Q: A proline in one of the target's strands has several nanobody side chains gathered around it. The target is a nitroreductase family deazaflavin-dependent oxidoreductase from Actinopolymorpha alba.

Target: MRRGRGKLMGMDVLILHTVGRRSGQPRETPVTWFADGEDARLIVASGGGSLHPDWYVNLMAHPDRASIELPGQEAVSVTPHRLDGVDREQAWQRVAAAQPRMAKYQSRSNREYPVIRLTLR

Starting nanobody: DVQLQESGGGLVQAGGSLRLSCAASGSISSFAAMGWWRQAPGKEREFVARISSGGIIKLADSVKGRFTISIDSAENTLALQMNRLKPEDTAVYYCFALDLRRYWGQGTQVTVSS

This is the structural model for those sequences.
């Protein structure tokens, strides 16, 4: 029986766990992600004017302190790899194919969105 | 672009309750996540509660058992029911939504007097 109470029906998210760049304090935030084969995931540091989002800054400052939490699962450690060159281009094409709005947002932005591959550690 | 507007803040005595609402300009059901963060004077913005696609809810430890987060599809709003409020809950409360971009509201002040 379906009640009228609302649920979010958007894209899947993971919860990214990092530590603050300066503070070292635990941070967590939901991030949408894209599949990258069976064992890796892509996340994109989109949005937010000319500055990168805080989660990206924290992630890159302390990459050894990163973990992800999928629905119903405990957090697992990951290694982030910021993609560049051909690797980035190929990953970006998959992102833009999966979500054409991402290409639209990128075209309006004055910064190139970092694309990060997360692999289990 | 998505616009978020918080309401329901105010002054309340310790032990009291408030209900915050966040109205969204687009269909709220299409977001991947929504939530509430708060910022007290001199502190960094901190997580309070979120709801993610699939109905997954998380509350900060400091508010578990006292706060409830929910979606009202008919009103196209996100709500935060805050019970047994404490002076430590005093802050500006911000509505947050995630699609491919992150959206924040302007904030609503909650002040809990002793």
């Amino acid at each position: 029986m379906r009640r009228g109470r609302g649920k979010l029906m958007g894209m899947d998210v993971l919860i990214l766990h990092t530590v603050g760049r300066r503070s070292g304090q635990p941070r967590e935030t939901p991030v949408t992600w894209f599949a990258d084969g069976e064992d890796a995931r892509l996340i994109v540091a989109s949005g937010g004017g000319s500055l990168h989002p805080d989660w990206y800054v924290n992630l890159m400052a302390h990459p050894d302190r990163a973990s992800i939490e999928l629905p119903g699962q405990e957090a697992v450690s990951v290694t982030p790899h910021r993609l560049d060159g051909v690797d980035r281009e190929q990953a970006w094409q998959r992102v833009a194919a999966a979500q054409p709005r991402m290409a639209k947002y990128q075209s309006r932005s004055n910064r190139e969105y970092p694309v990060i591959r997360l692999t289990l550690r | 672009d998505v616009q978020l507007q918080e309401s329901g803040g105010g002054l309340v005595q310790a032990g009291g309750s408030l209900r915050l609402s966040c109205a969204a300009s687009g269909s709220i059901s299409s977001f991947a996540a929504m939530g509430w963060w708060r910022q007290a004077p001199g502190k960094e913005r901190e997580f309070v509660a979120r709801i993610s696609s699939g109905g997954i809810i998380k509350l900060a430890d400091s508010v578990k058992g006292r706060f409830t987060i929910s979606i009202d599809s008919a009103e196209n709003t996100l709500a935060l029911q805050m019970n047994r409020l404490k002076p430590e809950d005093t802050a500006v409360y911000y509505c947050f939504a995630l699609d491919l971009r992150r959206y924040w509201g302007q904030g609503t002040q909650v002040t809990v007097s002793s």

How should I read what follows?

A: All structures and binding effects are model predictions, and experiments might disagree. Numbering is sequential along each chain, not by antibody convention. Each variant builds on the best design so far and is compared with it.

Q: In CDR1, Phe31 makes a backbone hydrogen bond with target Gly10. How is predicted binding affected by F31L?

A: Very negatively, so the starting design stays. No reliable binding arrangement emerges, leaving no contacts to explain why.

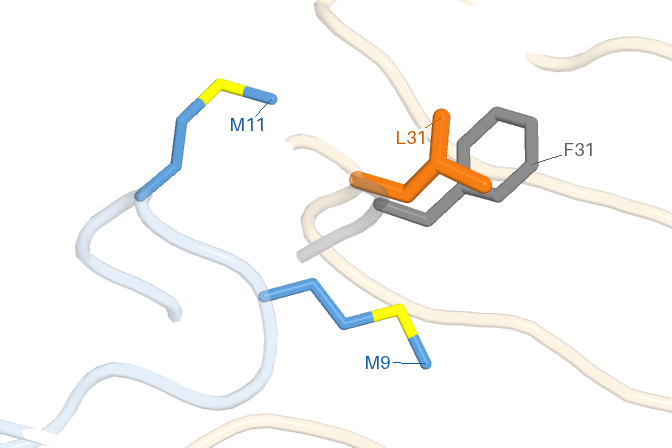
F31L near target Met9 and Met11, with the old side chain gray, the new one orange and the target blue. The close-ups each come from a single predicted structure, whose polar contacts are dashed; the text goes by what most predictions agree on, which may be fewer bonds.

Q: In CDR3, Arg102 hydrogen-bonds to target Thr29 and the Pro30 backbone. True or false: R102E would cost predicted binding.

A: False; it gains, and R102E is carried forward. Glu102 bonds to target Trp55 and pairs backbones with Gly47, probably anchoring CDR3 better. The binder's Phe31 loses its backbone bond.

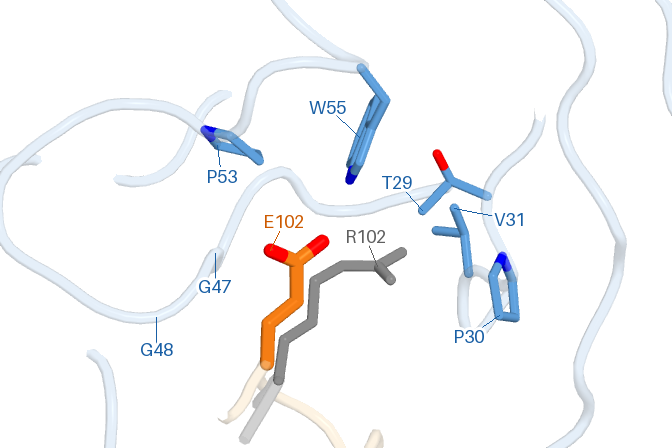
R102E with target Thr29, Pro30, Gly47 and Trp55.

Q: Ser30 and Phe31 graze the target's Leu8 loop, Ser52 has no steady partner, and binder Arg101 lies against target Gly48 and Tyr105, bonding to the former's backbone. Classify S30Y/F31L/S52V/R101L: enhancing, neutral or detrimental?

A: Predicted to be enhancing, and all are kept. Tyr30 makes only light contact, Leu31 restores the bond to target Gly10, Val52 meets Val13, and Leu101 still covers Gly48 and Tyr105. Added nonpolar contact may help, though no edit can be credited alone. F31L is evidently tolerated in this company.

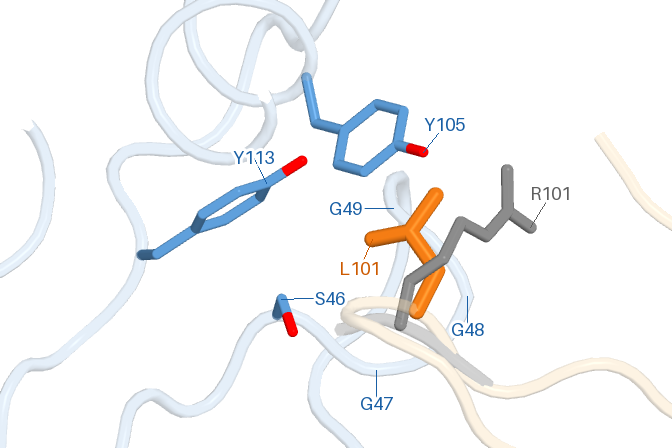
R101L with target Gly48, Tyr105 and Tyr113.

Q: Ala33 touches target Pro30, Leu98 spans Pro30 to Thr32, Leu101 covers Gly48 and Tyr105, and Tyr103 skims Tyr105. What does A33V/L98I/L101H/Y103W do to predicted binding?

A: It falls sharply. Val33 keeps its contact, His101 bonds to target Tyr113 and Trp103 meets Tyr105, but Ile98 hardly reaches Pro30. Branching near the backbone may fit that strand poorly, although the edits aren't separated.

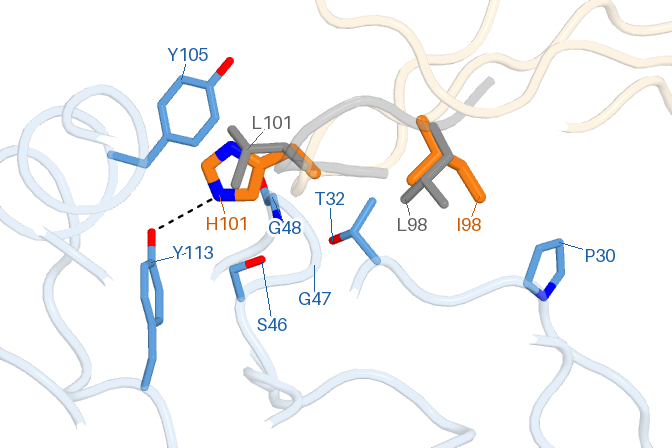
L101H and L98I with target Pro30, Thr32, Tyr105 and Tyr113.

Q: In CDR2, Ser53 nestles against target Gly10 and bonds to its backbone. True or false: S53Y would lose predicted binding.

A: True. Tyr53 only brushes target Val13 and Pro71, and the binder's Leu31, Ala32 and Met34 lose their contacts. The ring probably cannot occupy serine's snug place.

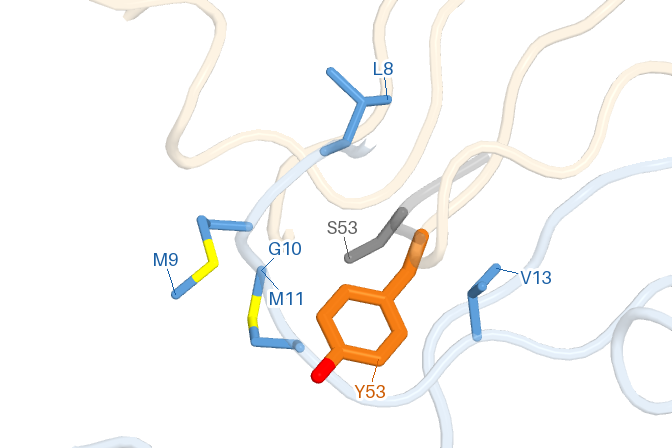
S53Y with target Gly10, Met11 and Val13.

Q: Ser29 pairs backbones with target Met9, Ala32 touches Met11, Ile51 touches Leu8, and Ser53 holds Gly10. How would you classify S29I/A32M/I51Q/S53W?

A: Neutral in the prediction, and not adopted. The binder repositions, with Ile29 and Gln51 disengaged. Met32 extends to target Val13 and Thr32, while Trp53 lies along Val13 to Ile15 and Glu69 to Pro71. These gains plausibly offset the losses.

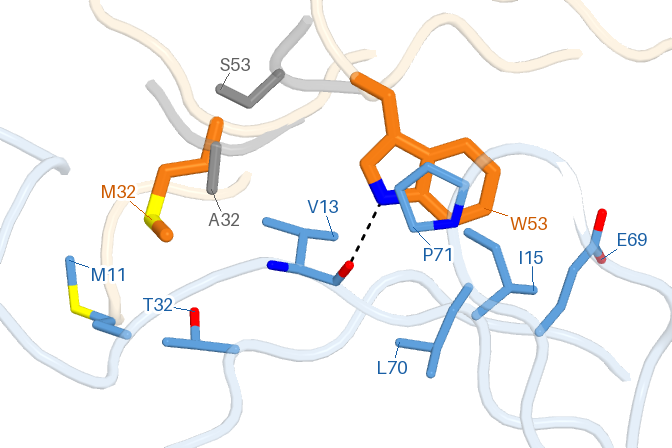
S53W and A32M with target Met11, Val13, Ile15 and Pro71.

Q: Arg50 rests against target Ile15 and Pro30 and forms a salt bridge with Glu28. Tyr30 grazes Gly10 and Met11, Ser53 holds Gly10, and Leu98 spans the Pro30 strand. How does predicted binding respond to Y30R/R50K/S53T/L98I?

A: Very badly. Lys50 trades the salt bridge for a bond to target Glu28's backbone, Thr53 moves to Leu8, and Ile98 retains only Pro30. Arg30 approaches target Arg101, so repulsion may compound the lost contacts.

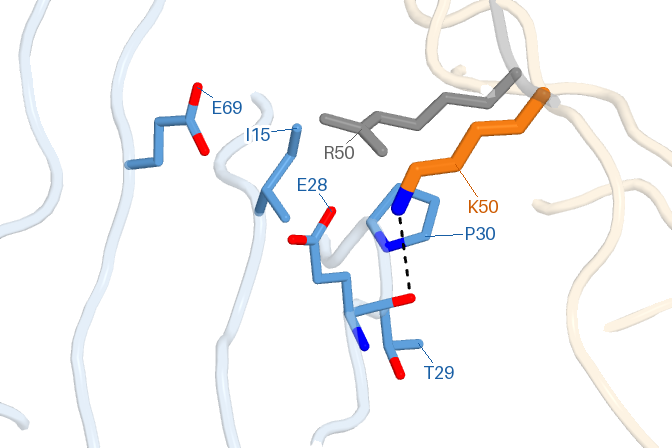
R50K with target Ile15, Glu28 and Pro30.

Q: Ile28 and Tyr30 lightly touch the target's Leu8 loop, Leu31 bonds to Gly10, and Asp99 forms a salt bridge with target Arg101. True or false: I28G/Y30A/L31R/D99T would weaken predicted binding.

A: True. Ala30 meets target Met9, but Gly28 has no steady partner, and Arg31 and Thr99 make only glancing contacts. Losing the salt bridge and the loop's hydrogen bonds could each contribute.

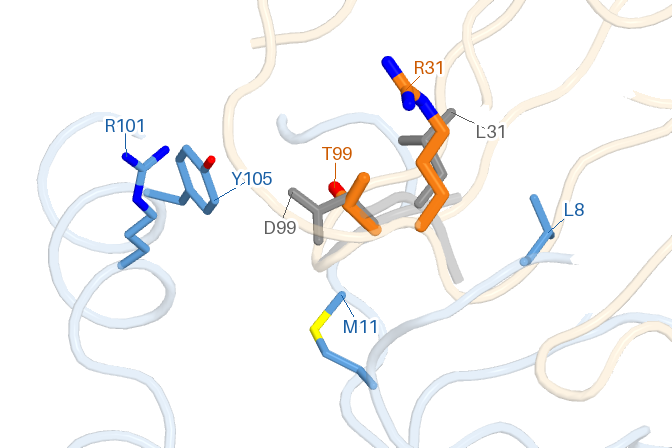
D99T and L31R with target Leu8, Met11, Arg101 and Tyr105.

Q: Tyr30 skims target Gly10 and Met11, Asp99 pairs with Arg101, Leu101 covers Gly48 and Tyr105, and Glu102 holds Gly47 and Trp55. Is Y30S/D99P/L101R/E102R enhancing, neutral or detrimental?

A: Predicted to be strongly detrimental. The binder settles differently, and although Ser30 bonds to target Arg101, the edited CDR3 residues all disengage. Removing acids and adding arginines probably suits this arginine-bearing surface poorly.

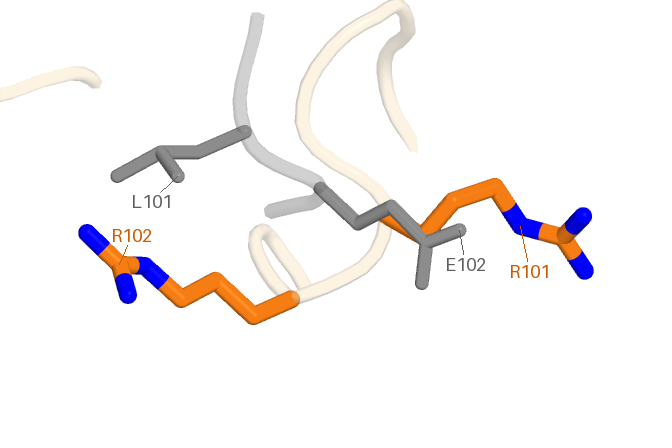
L101R and E102R, with the old binder laid onto the new pose and no target residue close enough to draw.

Q: Arg50 contacts target Ile15, Pro30 and Glu28. How is predicted binding affected by R50L alone?

A: It isn't, really, so arginine stays. Leu50 keeps the nonpolar contacts with Ile15 and Pro30, and binder Lys58 gains a salt bridge to target Glu69. Arginine's charge seems dispensable, or compensated for.

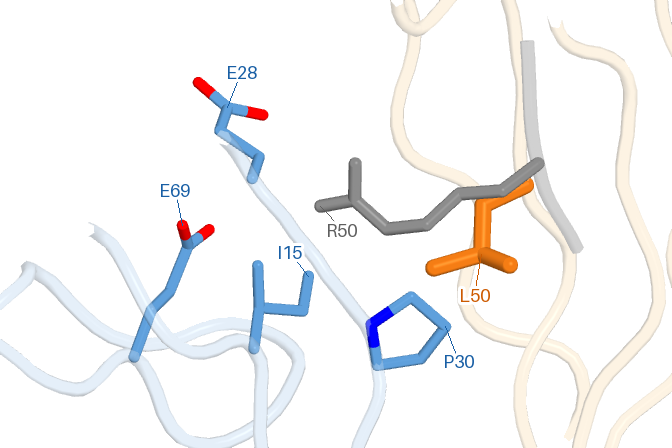
R50L with target Ile15, Glu28, Pro30 and Glu69.

Q: Met34 leans against target Leu8. True or false: M34Y would cost predicted binding.

A: True. Tyr34 finds no steady partner, and both Leu31 and Ser53 lose their bonds to target Gly10. A rigid ring may disturb a fit that flexible methionine allows.

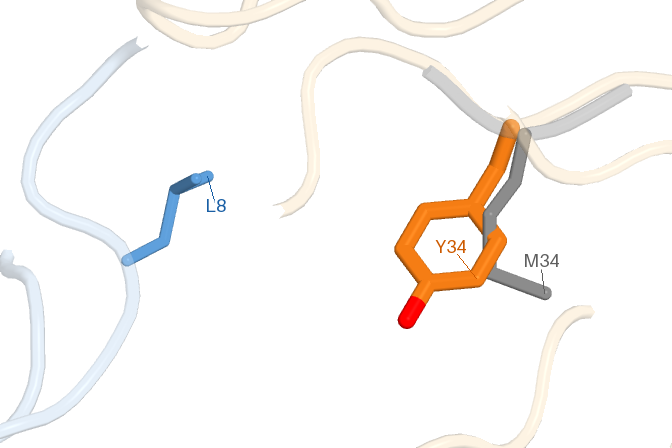
M34Y with target Leu8.

Q: Return to Arg50, against target Ile15, Pro30 and Glu28. Which class does R50P fall into?

A: Detrimental, by prediction. Proline scarcely reaches Ile15, and CDR1's backbone bonds disappear. The Lys58 salt bridge forms again without rescuing it. Unlike leucine, proline probably lacks reach and distorts the binder's strand.

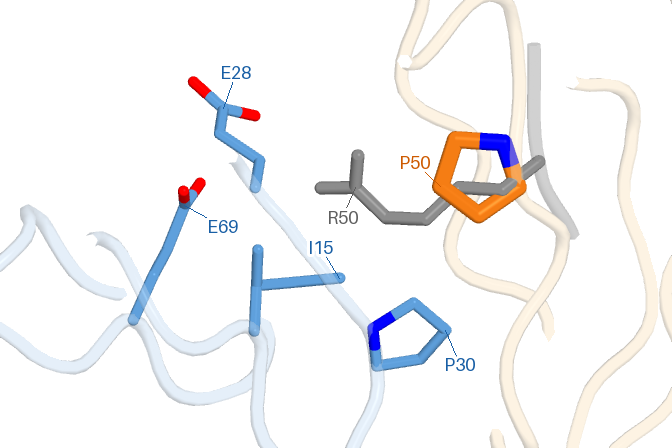
R50P with target Ile15, Glu28, Pro30 and Glu69.

Q: Tyr30 brushes target Gly10 and Met11, Leu31 bonds to Gly10, and Ala33 and Leu98 both touch Pro30. What happens to predicted binding with Y30W/L31I/A33Y/L98A?

A: It drops steeply. Trp30 reaches target Met11 and Arg101, and Ile31 and Tyr33 preserve their contacts, but Ala98 falls short of the strand. That gap is a plausible cause, though crowding by Tyr33 could also matter.

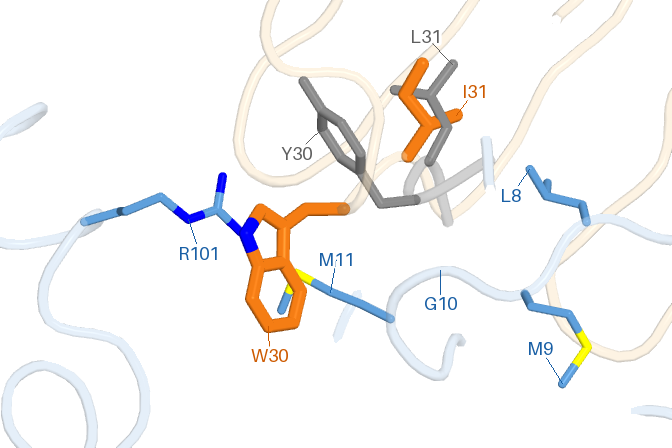
Y30W and L31I with target Gly10, Met11 and Arg101.

Q: Leu100 sits among target Met11, Gln99, Arg101, Met102 and Tyr105, its backbone bonded to Ser46. Leu101 and Tyr103 border Tyr105, and Arg50 contacts Ile15, Glu28 and Pro30. True or false: R50G/L100F/L101S/Y103F would reduce predicted binding.

A: True, greatly. Phe100 stays in the pocket and reaches target Phe34, Ser101 bonds to Gly47's backbone, and Phe103 meets Tyr105. Gly50 loses contact, which may outweigh those gains, so phenylalanine itself cannot be judged.

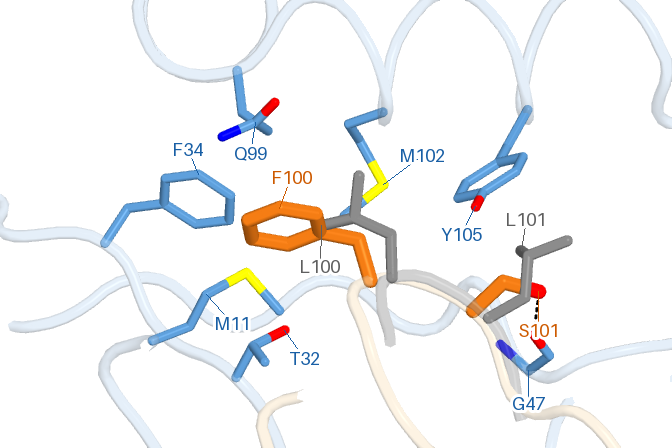
L100F and L101S with target Phe34, Gly47, Met102 and Tyr105.

Q: Leu100 fills that pocket by target Met11, Met102 and Tyr105. How would you classify L100N alone?

A: Predicted to be detrimental. Asn100 stays in place and adds hydrogen bonds to target Thr32 and Arg101. These probably cannot repay the cost of burying a polar amide among methionines and an aromatic ring.

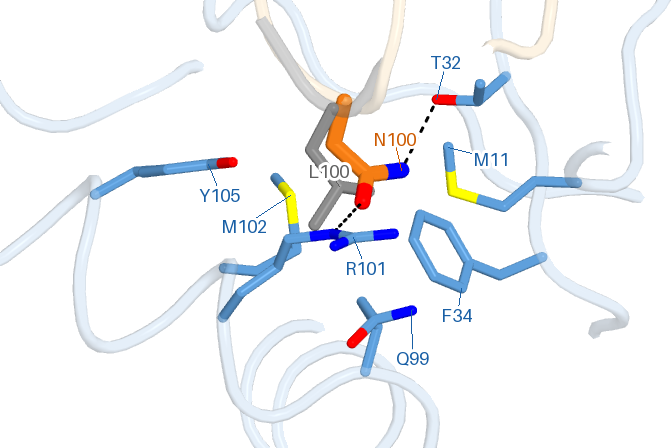
L100N with target Met11, Thr32, Arg101, Met102 and Tyr105.

Q: Ile51 rests against target Leu8. How is predicted binding affected by I51K?

A: Negatively. Lys51 makes no lasting contact, Met34 loses target Leu8, and CDR1's backbone bonds go. A charge likely disrupts the nonpolar seat holding this target loop.

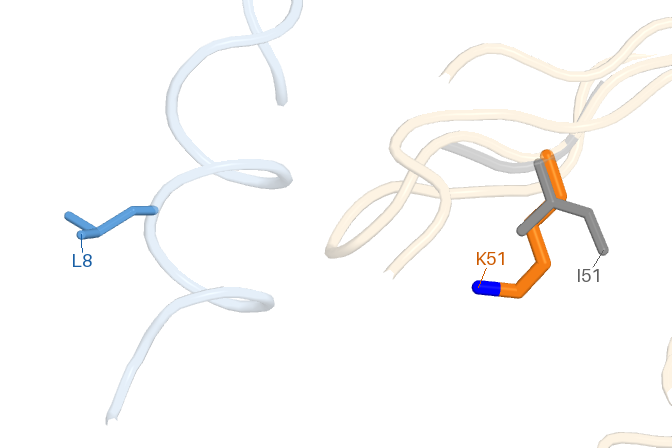
I51K with target Leu8.

Q: Leu31 and Ser53 bond to target Gly10, Leu98 spans Pro30 to Thr32, and Leu101 covers Gly48 and Tyr105. True or false: L31N/S53L/L98G/L101R would cost predicted binding.

A: True, by a wide margin. The binder shifts, Asn31 and Leu53 make only faint contact, and Gly98 disengages, though binder Arg101 bonds to target Gly48's backbone. Loosening both the loop and the strand is the likely reason.

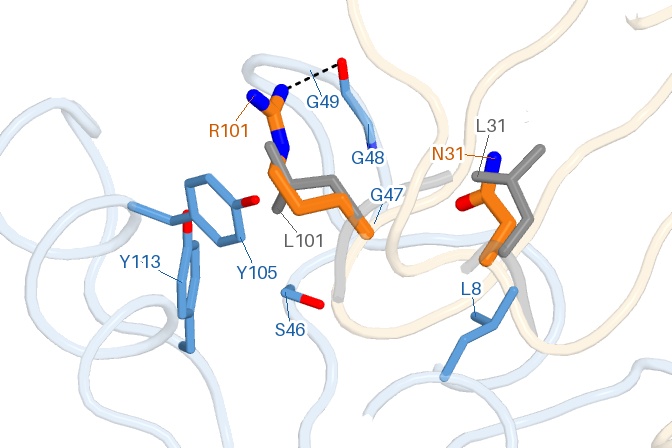
L101R and L31N with target Leu8, Gly48 and Tyr105.

Q: Which design is best overall?

A: The one carrying S30Y/F31L/S52V/R101L/R102E, predicted to bind far better than the start, with a confidently modelled interface.

Final nanobody: DVQLQESGGGLVQAGGSLRLSCAASGSISYLAAMGWWRQAPGKEREFVARIVSGGIIKLADSVKGRFTISIDSAENTLALQMNRLKPEDTAVYYCFALDLLEYWGQGTQVTVSS

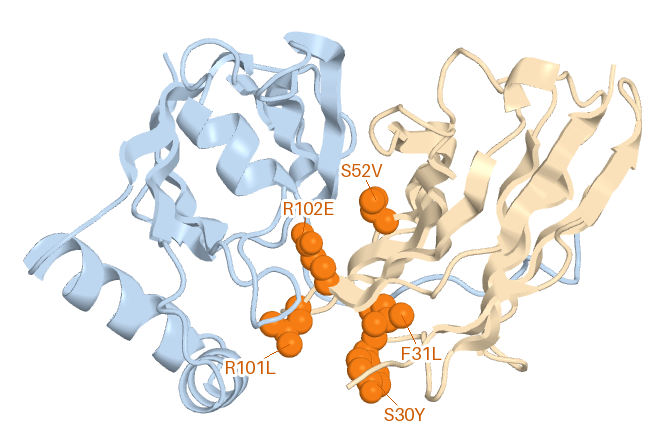
The whole final complex, with the target pale blue, the binder pale orange and the changed side chains as orange spheres.

Q: What does this target want from a binder?

A: In CDR3, the predictions favor nonpolar Leu100 in the pocket by target Met11, Met102 and Tyr105, and Glu102 bonded to Trp55. Leu98 along the Pro30 strand and Asp99 opposite target Arg101 also look valuable, though they change only alongside other edits.

Position 50 favors a side chain that reaches target Ile15 and Pro30, with arginine and leucine about equal. The target's Leu8 to Met11 loop favors nonpolar Met34 and Ile51, backbone bonds from positions 29 and 31, and a small hydrogen-bonding Ser53. Tryptophan at 53 breaks even only with other edits and a different fit.

The predictions argue against tyrosine at 34 or 53, proline at 50, lysine at 51, asparagine at 100 and arginine at 102. Extra hydrogen bonds alone do not appear to make up for a poorer nonpolar fit.